# Fitting a helical minibinder to a bacterial heme-binding protein

A protein surface that mixes exposed hydrophobic side chains with charges, hydroxyls and open backbone sets a binder two tasks. It has to cover the greasy groups, and it has to offer new partners to any polar groups it cuts off from water. This site on a bacterial heme-binding protein poses both problems for an 85-residue minibinder. All structures and binding effects described here come from computation, not experiment.

Target sequence: MYQTYHLSHADALLIINTIRQELERDQKGAAIAVTDAHGELLAFLRTDGCKLPSVTIAINKAFTAAREQKESKTIGQSSLERPFPMTNFGDLRYTAWGGGVPICYQGNVIGAVGVSGLPEEEDMVYAQNGVNALNLDAK

Starting binder: NRFRREVLDVLRRVYEFAEEYGGEEYYIKEIVADFEWHGREGLKAAEKGLLSAREAERFLRALREQFEYWADLIRLYAEEERHHH

In silico complex, binder last:
Amino acid sequence: MYQTYHLSHADALLIINTIRQELERDQKGAAIAVTDAHGELLAFLRTDGCKLPSVTIAINKAFTAAREQKESKTIGQSSLERPFPMTNFGDLRYTAWGGGVPICYQGNVIGAVGVSGLPEEEDMVYAQNGVNALNLDAK
Amino acid sequence: NRFRREVLDVLRRVYEFAEEYGGEEYYIKEIVADFEWHGREGLKAAEKGLLSAREAERFLRALREQFEYWADLIRLYAEEERHHH
Repeated sequence: MYQTYHLSHADALLIINTIRQELERDQKGAAIAVTDAHGELLAFLRTDGCKLPSVTIAINKAFTAAREQKESKTIGQSSLERPFPMTNFGDLRYTAWGGGVPICYQGNVIGAVGVSGLPEEEDMVYAQNGVNALNLDAK
Repeated sequence: NRFRREVLDVLRRVYEFAEEYGGEEYYIKEIVADFEWHGREGLKAAEKGLLSAREAERFLRALREQFEYWADLIRLYAEEERHHH
């Protein structure tokens, strides 16, 4: 048996609030999801101006980044390199669209952030800014 | 070959739905791209002989159910927008 680090609800709220503040500053709306290492939801916020379908999409992006342990955008490339694609398990929550970002600490993924409602590049930047707000060391 | 035809039929319905509900919204693009990706991966797996008949049927059921979910959700959103007019 071994000990592991876990993302706290306080960490999740800091991520949510950081991204919310940046979205409000930019006068934009989005859905923000934060998951644990298993891709299970810890916190969620839909800011004003976010379209309703982005709610599920943001959750799926965070789920994908947590379960695959990498940015959701890169899943399509990994699928080309694998002999058996992930979608063959029938879990359509997996997405190849960018905006899901893993939270890494000491070489382990401890959670993920998903942002949806904006152009792909903006979703990715907001998600990464949320992760950066934790000020985690790579070690 | 029935599996391929049925997957492509779902994708056709996704494209038709997206066009009807204003295909320039970012969430529409994301949804369409995900269906395309899942569809292509399912067809690739079947072509490689990696899907049993049971697995293929489960995949098709999941794909159809996911489309109905998104279609219902987007229709709900469209009704909400009309109430804000």

The binder meets the target mainly through its second and third helices. Each design is made from, and compared with, the best one so far, called the baseline.

## The contact faces of helices 2 and 3

The first design makes K29->R in helix 2, where the lysine only grazes target W97. Affinity is expected to stay about the same. The arginine keeps the positive charge but finds no lasting partner, and the starting binder remains the baseline.

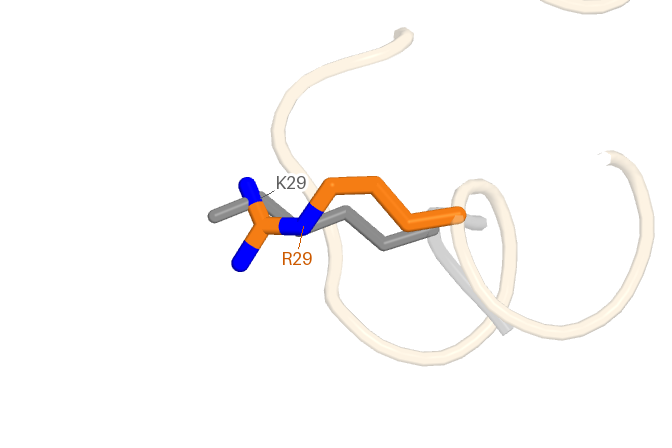
K29->R, with the old side chain gray and the new one orange; target residues, blue in the close-ups, are too distant to appear here. Throughout, dashed lines are the polar contacts of just the one model drawn; the text counts only contacts that most of the models share.

In helix 3, W70->Q replaces a tryptophan lying against target P53, T56 and I57. Again, little change in affinity is expected, and the mutation is set aside. Glutamine only brushes P53 and T56, while binder A45 picks up target F89, which may offset the loss.

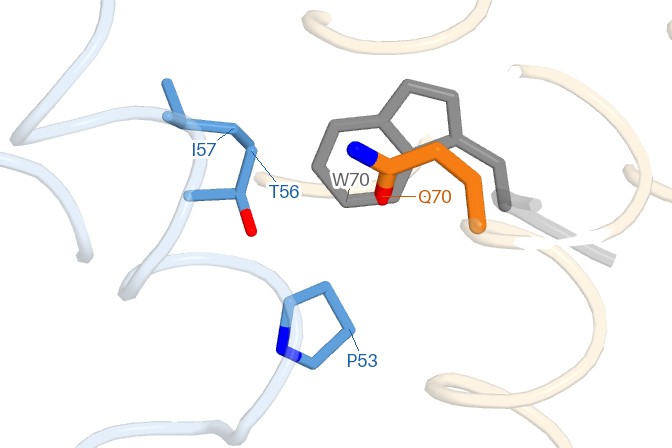
W70->Q beside target P53, T56 and I57.

D34->L + K44->R changes two helix 2 residues. The aspartate rests against target T95 and hydrogen-bonds to it and to the A96 backbone, while the lysine just reaches target S79 and L80. The pair is expected to enhance affinity and becomes the baseline. Leucine keeps contact with T95, arginine hydrogen-bonds to the backbone of target S79 and R82, and binder F35 now meets target L92. Arginine's several donor groups suit exposed backbone carbonyls, but neither mutation is tested alone.

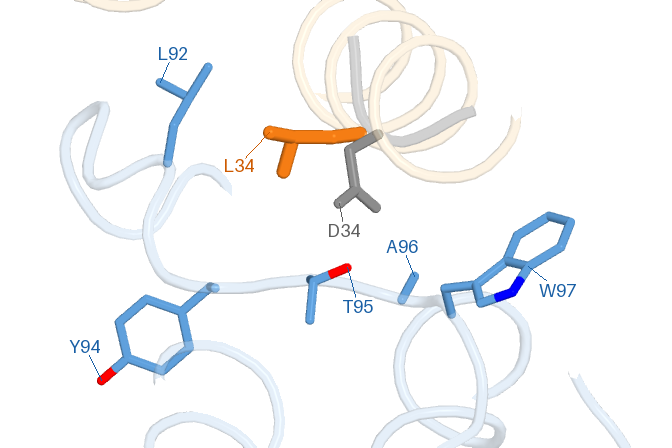
D34->L among target L92, Y94, T95, A96 and W97.

## Polar side chains in the middle of the interface

H38->L + A45->P alters a histidine that touches target L92 and hydrogen-bonds to the Y94 backbone, along with an alanine that has no stable contact. A large reduction in affinity is expected. The binder cannot be placed reliably, so new contacts are unknown. Leucine cannot make the hydrogen bond, and proline may distort helix 2; either could be responsible.

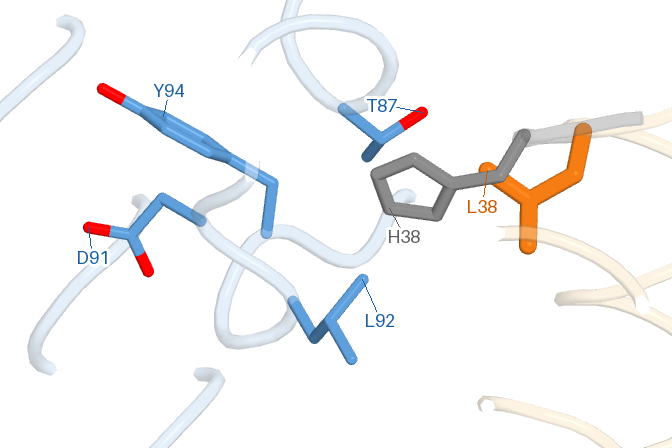
H38->L near target T87, D91, L92 and Y94.

Binder Q66 leans on target L92, and binder Y69 both touches and hydrogen-bonds to target T56. Changing them with Q66->I + Y69->T is expected to reduce affinity sharply, and no dependable bound arrangement emerges. Threonine has a hydroxyl but lacks tyrosine's reach. Both new residues also branch close to the backbone, which may weaken the helix.

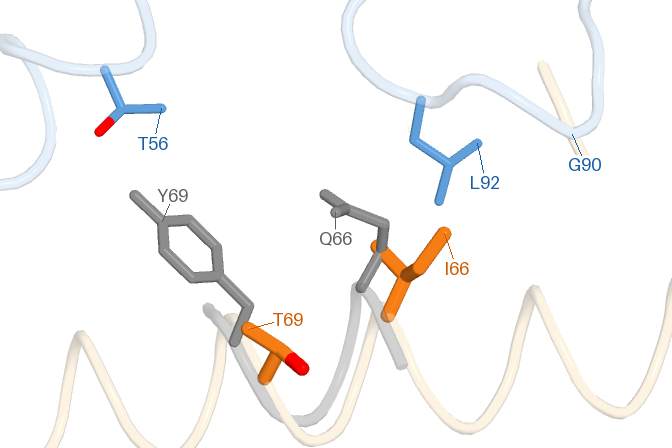
Q66->I + Y69->T with target T56, G90 and L92.

Next comes E30->Q + F35->Y. The glutamate lies against target I57 and W97, forms a salt bridge with K61, hydrogen-bonds to W97 and S116, and sits near the like-charged D123. The phenylalanine touches target L92. This design is expected to reduce affinity greatly, and its position on the target is uncertain. Losing the salt bridge or pushing a hydroxyl toward a hydrophobic neighbor might contribute, but the effects cannot be separated.

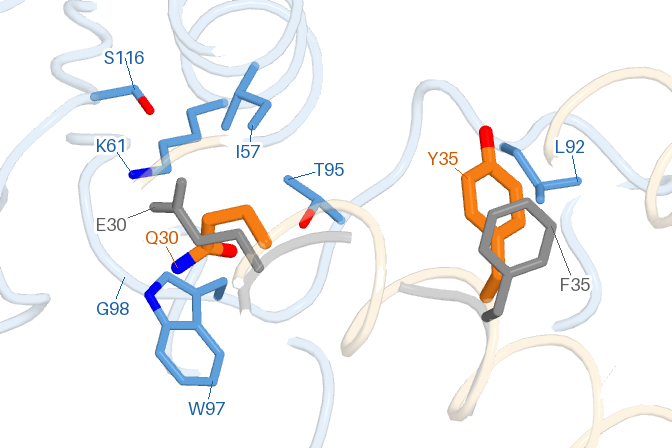
E30->Q + F35->Y overlaid on the baseline pose, with target residues including I57, K61, L92, W97 and S116.

## Packing around target I57, L92 and W97

W70->M returns to the tryptophan covering target P53, T56 and I57. The expected result is reduced affinity. Methionine retains only T56, and although some contacts appear elsewhere, binder F35, L73 and Y77 each lose one. Since glutamine is tolerated here in the starting binder, this wider rearrangement may matter more than the missing ring.

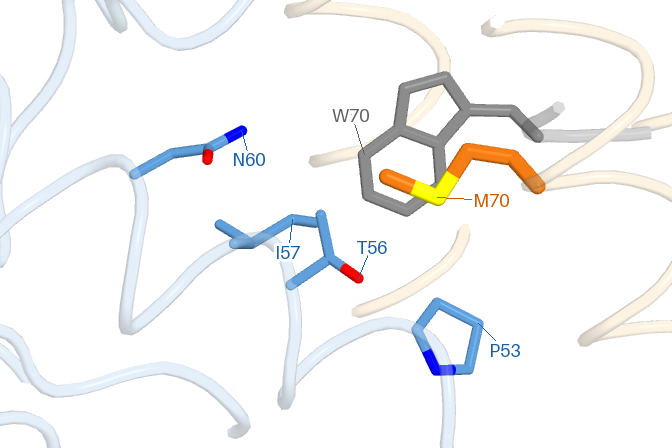
W70->M next to target P53, T56, I57 and N60.

The small side chain of binder A33 sits against target W97. A33->E is expected to reduce affinity. Glutamate still touches that tryptophan, so the contacts offer no clear explanation, though holding a charge against an aromatic surface may cost it favorable hydration.

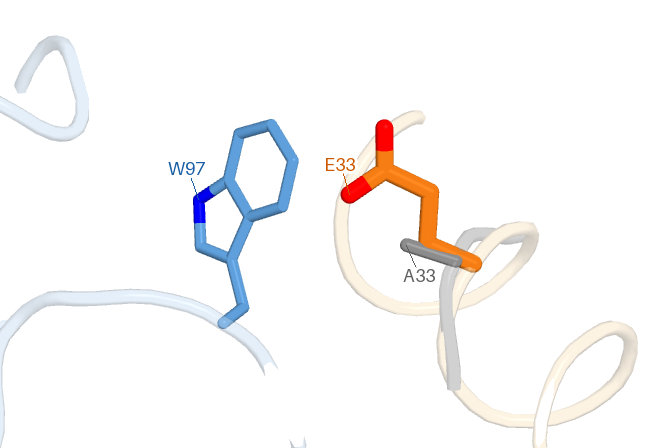
A33->E alongside target W97.

E30->N + L34->F + E41->M changes the glutamate network around target I57, K61, W97 and S116, the leucine on target T95, and a hydrogen bond to target S79. Together, the mutations are expected to reduce affinity. Asparagine keeps only a hydrogen bond to W97, phenylalanine shifts to target L92 and W97, and methionine meets target F84. The added hydrophobic contacts apparently fail to repay the losses, which include the contacts of binder F35 and Q66 with L92.

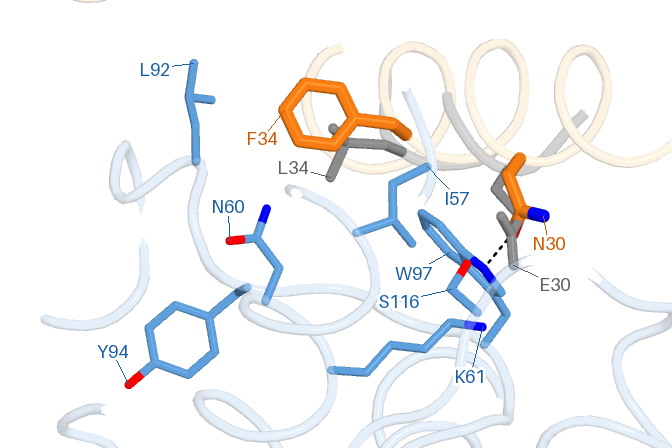
E30->N + L34->F amid target I57, K61, L92, Y94, W97 and S116.

L63->V shortens a helix 3 side chain that rests on target L92. A reduction in affinity is expected. Valine hardly reaches L92, and binder Y69 and Y77 lose packing against target T56 and P53, respectively. That suggests a small change can affect how the whole helix sits.

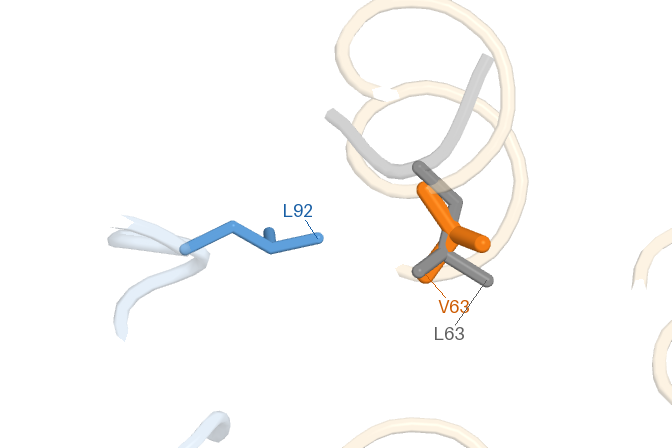
L63->V opposite target L92.

I31->W enlarges a helix 2 residue in contact with target I57. This too is expected to reduce affinity. Despite its size, tryptophan only skims I57, and packing on target T56, L92 and T95 is lost elsewhere. The rigid ring probably fits this space less well than isoleucine.

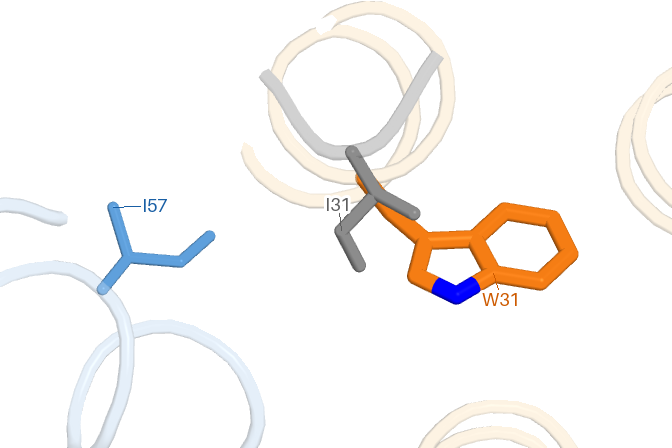
I31->W beside target I57.

## Helix 3 and the target's K51 to P53 edge

Toward the end of helix 3, Y77->Q replaces a ring spread across target K51, L52 and P53. The mutation is expected to enhance affinity substantially, and it joins L34 and R44 in the baseline. Glutamine still touches K51 and P53 and adds a hydrogen bond to the L52 backbone. Binder E81 also gains a salt bridge with K51, and binder A45 meets target F89. The slimmer amide likely satisfies the backbone while leaving room for the charges to pair.

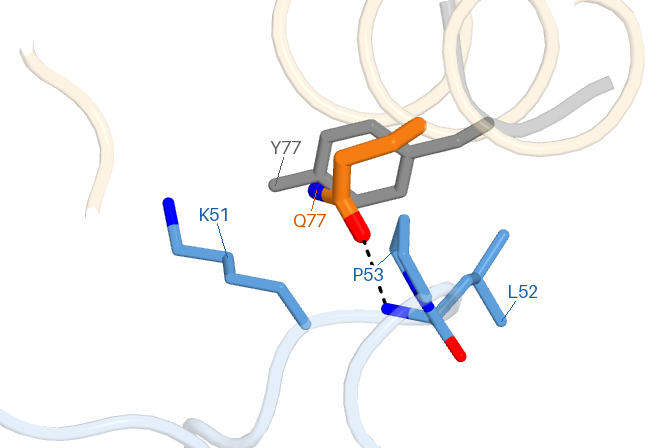
Y77->Q against target K51, L52 and P53.

K29->R + L63->Q + W70->P involves a glancing contact with target W97, the leucine on target L92, and the tryptophan over target P53, T56 and I57. The combination is expected to reduce affinity severely. Glutamine scarcely meets L92, arginine and proline hold no stable contacts, and binder Y69 loses its hydrogen bond to T56. A proline within helix 3 is a natural suspect, although it is not tested separately.

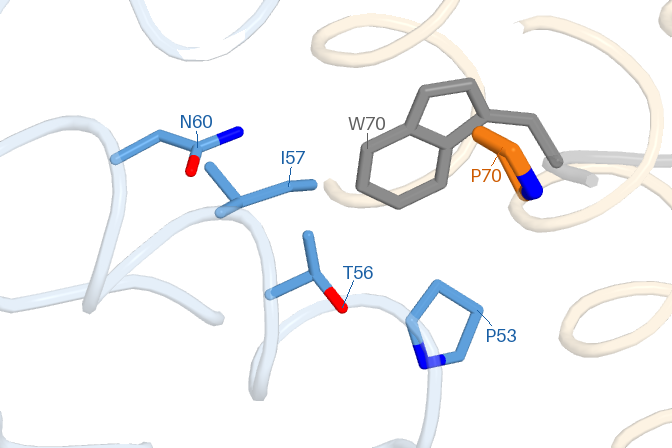
W70->P with target P53, T56, I57 and N60.

## Charges near target K61 and the neighbors of target L92

E30->V + L34->D + E81->D acts on the glutamate near target K61, W97 and D123, the leucine now touching target L92 and T95, and the salt bridge to target K51. Enhanced affinity is expected, and all three mutations enter the baseline. Valine keeps the packing on target I57 and W97, giving up the polar bonds but also removing a negative charge near D123. The restored aspartate at binder position 34 recovers its hydrogen bonds to T95 and the A96 backbone, and binder D81 keeps the salt bridge. Less repulsion and the recovered bonds may both help.

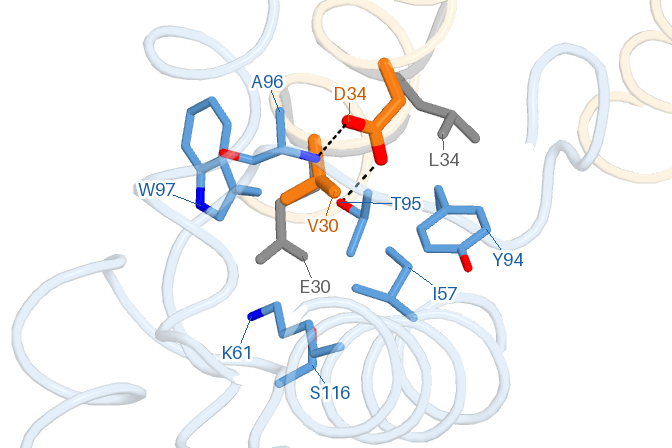
E30->V + L34->D among target I57, K61, T95, A96, W97 and S116.

D9->E + Q66->Y pairs a helix 1 position away from the interface with the glutamine on target L92. It is expected to reduce affinity by a wide margin, and the complex has no trustworthy predicted geometry. Crowding by tyrosine is plausible. Both designs that replace binder Q66 fare badly, though each carries a second mutation.

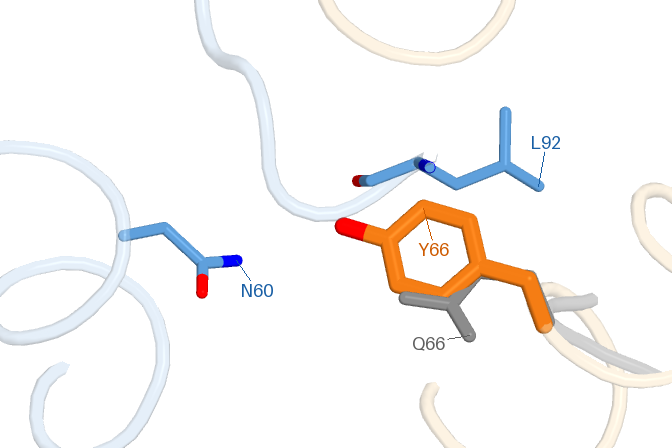
Q66->Y superimposed on the baseline pose, near target N60 and L92.

A62->V adds bulk to a binder alanine at the fringe of target L92. Expected affinity is essentially unchanged, so the alanine stays. Valine makes only light contact with target G90 and L92, probably too little to matter.

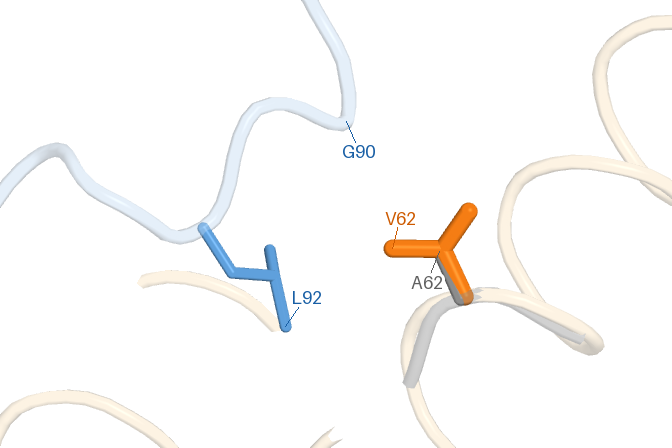
A62->V near target G90 and L92.

## The ends of helix 2

In D9->E + Y26->E + E55->D, only the tyrosine starts with steady contacts, lying against target L118 and P119. The design is expected to leave affinity roughly where it is, and the baseline stands. Binder E26 forms a salt bridge with target K61, hydrogen-bonds to S116 and the G117 backbone, and touches G117 and L118. These gains may be cancelled by its closeness to target D123 and by binder I31 losing target I57.

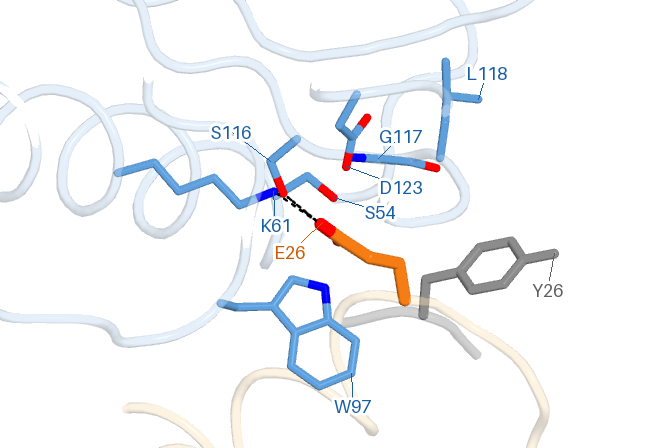
Y26->E surrounded by target K61, W97, S116, G117, L118 and D123.

E41->P + K48->I + L63->M replaces a glutamate hydrogen-bonded to target S79, a lysine bonded to the backbone of target P83, and a leucine that now only grazes target L92. Affinity is expected to be much reduced, and no reliable placement is found. Neither proline nor isoleucine can supply those side-chain bonds, and proline may also bend helix 2.

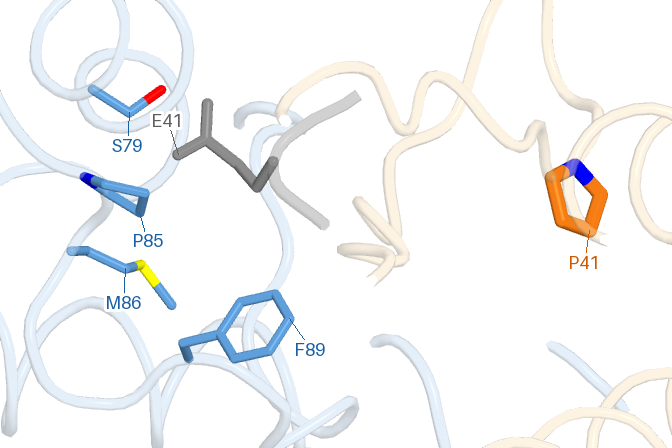
E41->P laid over the baseline pose, with target S79, P85, M86 and F89.

## The whole interface

The best design overall is the one produced by E30->V + L34->D + E81->D. Because position 34 returns to aspartate, it differs from the start by E30->V + K44->R + Y77->Q + E81->D. These mutations are expected to enhance affinity greatly over the starting binder, and the interface is predicted with confidence.

Final binder: NRFRREVLDVLRRVYEFAEEYGGEEYYIKVIVADFEWHGREGLRAAEKGLLSAREAERFLRALREQFEYWADLIRLQAEEDRHHH

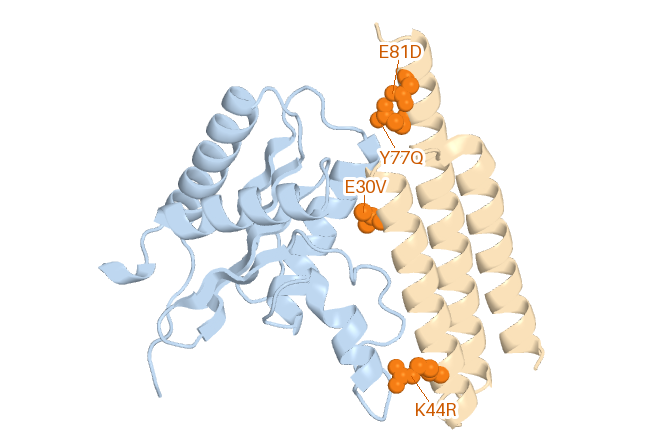
The final complex, with the target pale blue, the binder pale orange and the side chains that differ from the start shown as orange spheres.

The predictions favor compact hydrophobic side chains against target I57 and W97, supplied by binder V30, I31 and A33. Aromatic residues cover other patches: binder Y26 and Y27 at one end of helix 2, W37 between target I75 and A96, and Y69 and W70 around target T56. Binder Y27 and W37 are never mutated, so their importance is inferred from contacts alone.

Where the target exposes backbone, the predictions favor polar side chains that can reach it: binder D34, H38, R44, K48 and Q77. Glutamine at 77 has the clearest support, as the only single mutation expected to enhance affinity. Binder E41 bonding to target S79 and an acid at 81 facing target K51 complete the polar set, while binder L63 and Q66 appear worth keeping beside target L92.

The predictions disfavor a bulky ring at binder position 31, glutamate at 33, valine at 63 and methionine at 70. Every design with a proline in a contact helix also fares much worse, although always alongside other mutations. Extra hydrophobic bulk offers no dependable gain here, and the favored designs pair closely fitted packing with hydrogen bonds to the target's backbone.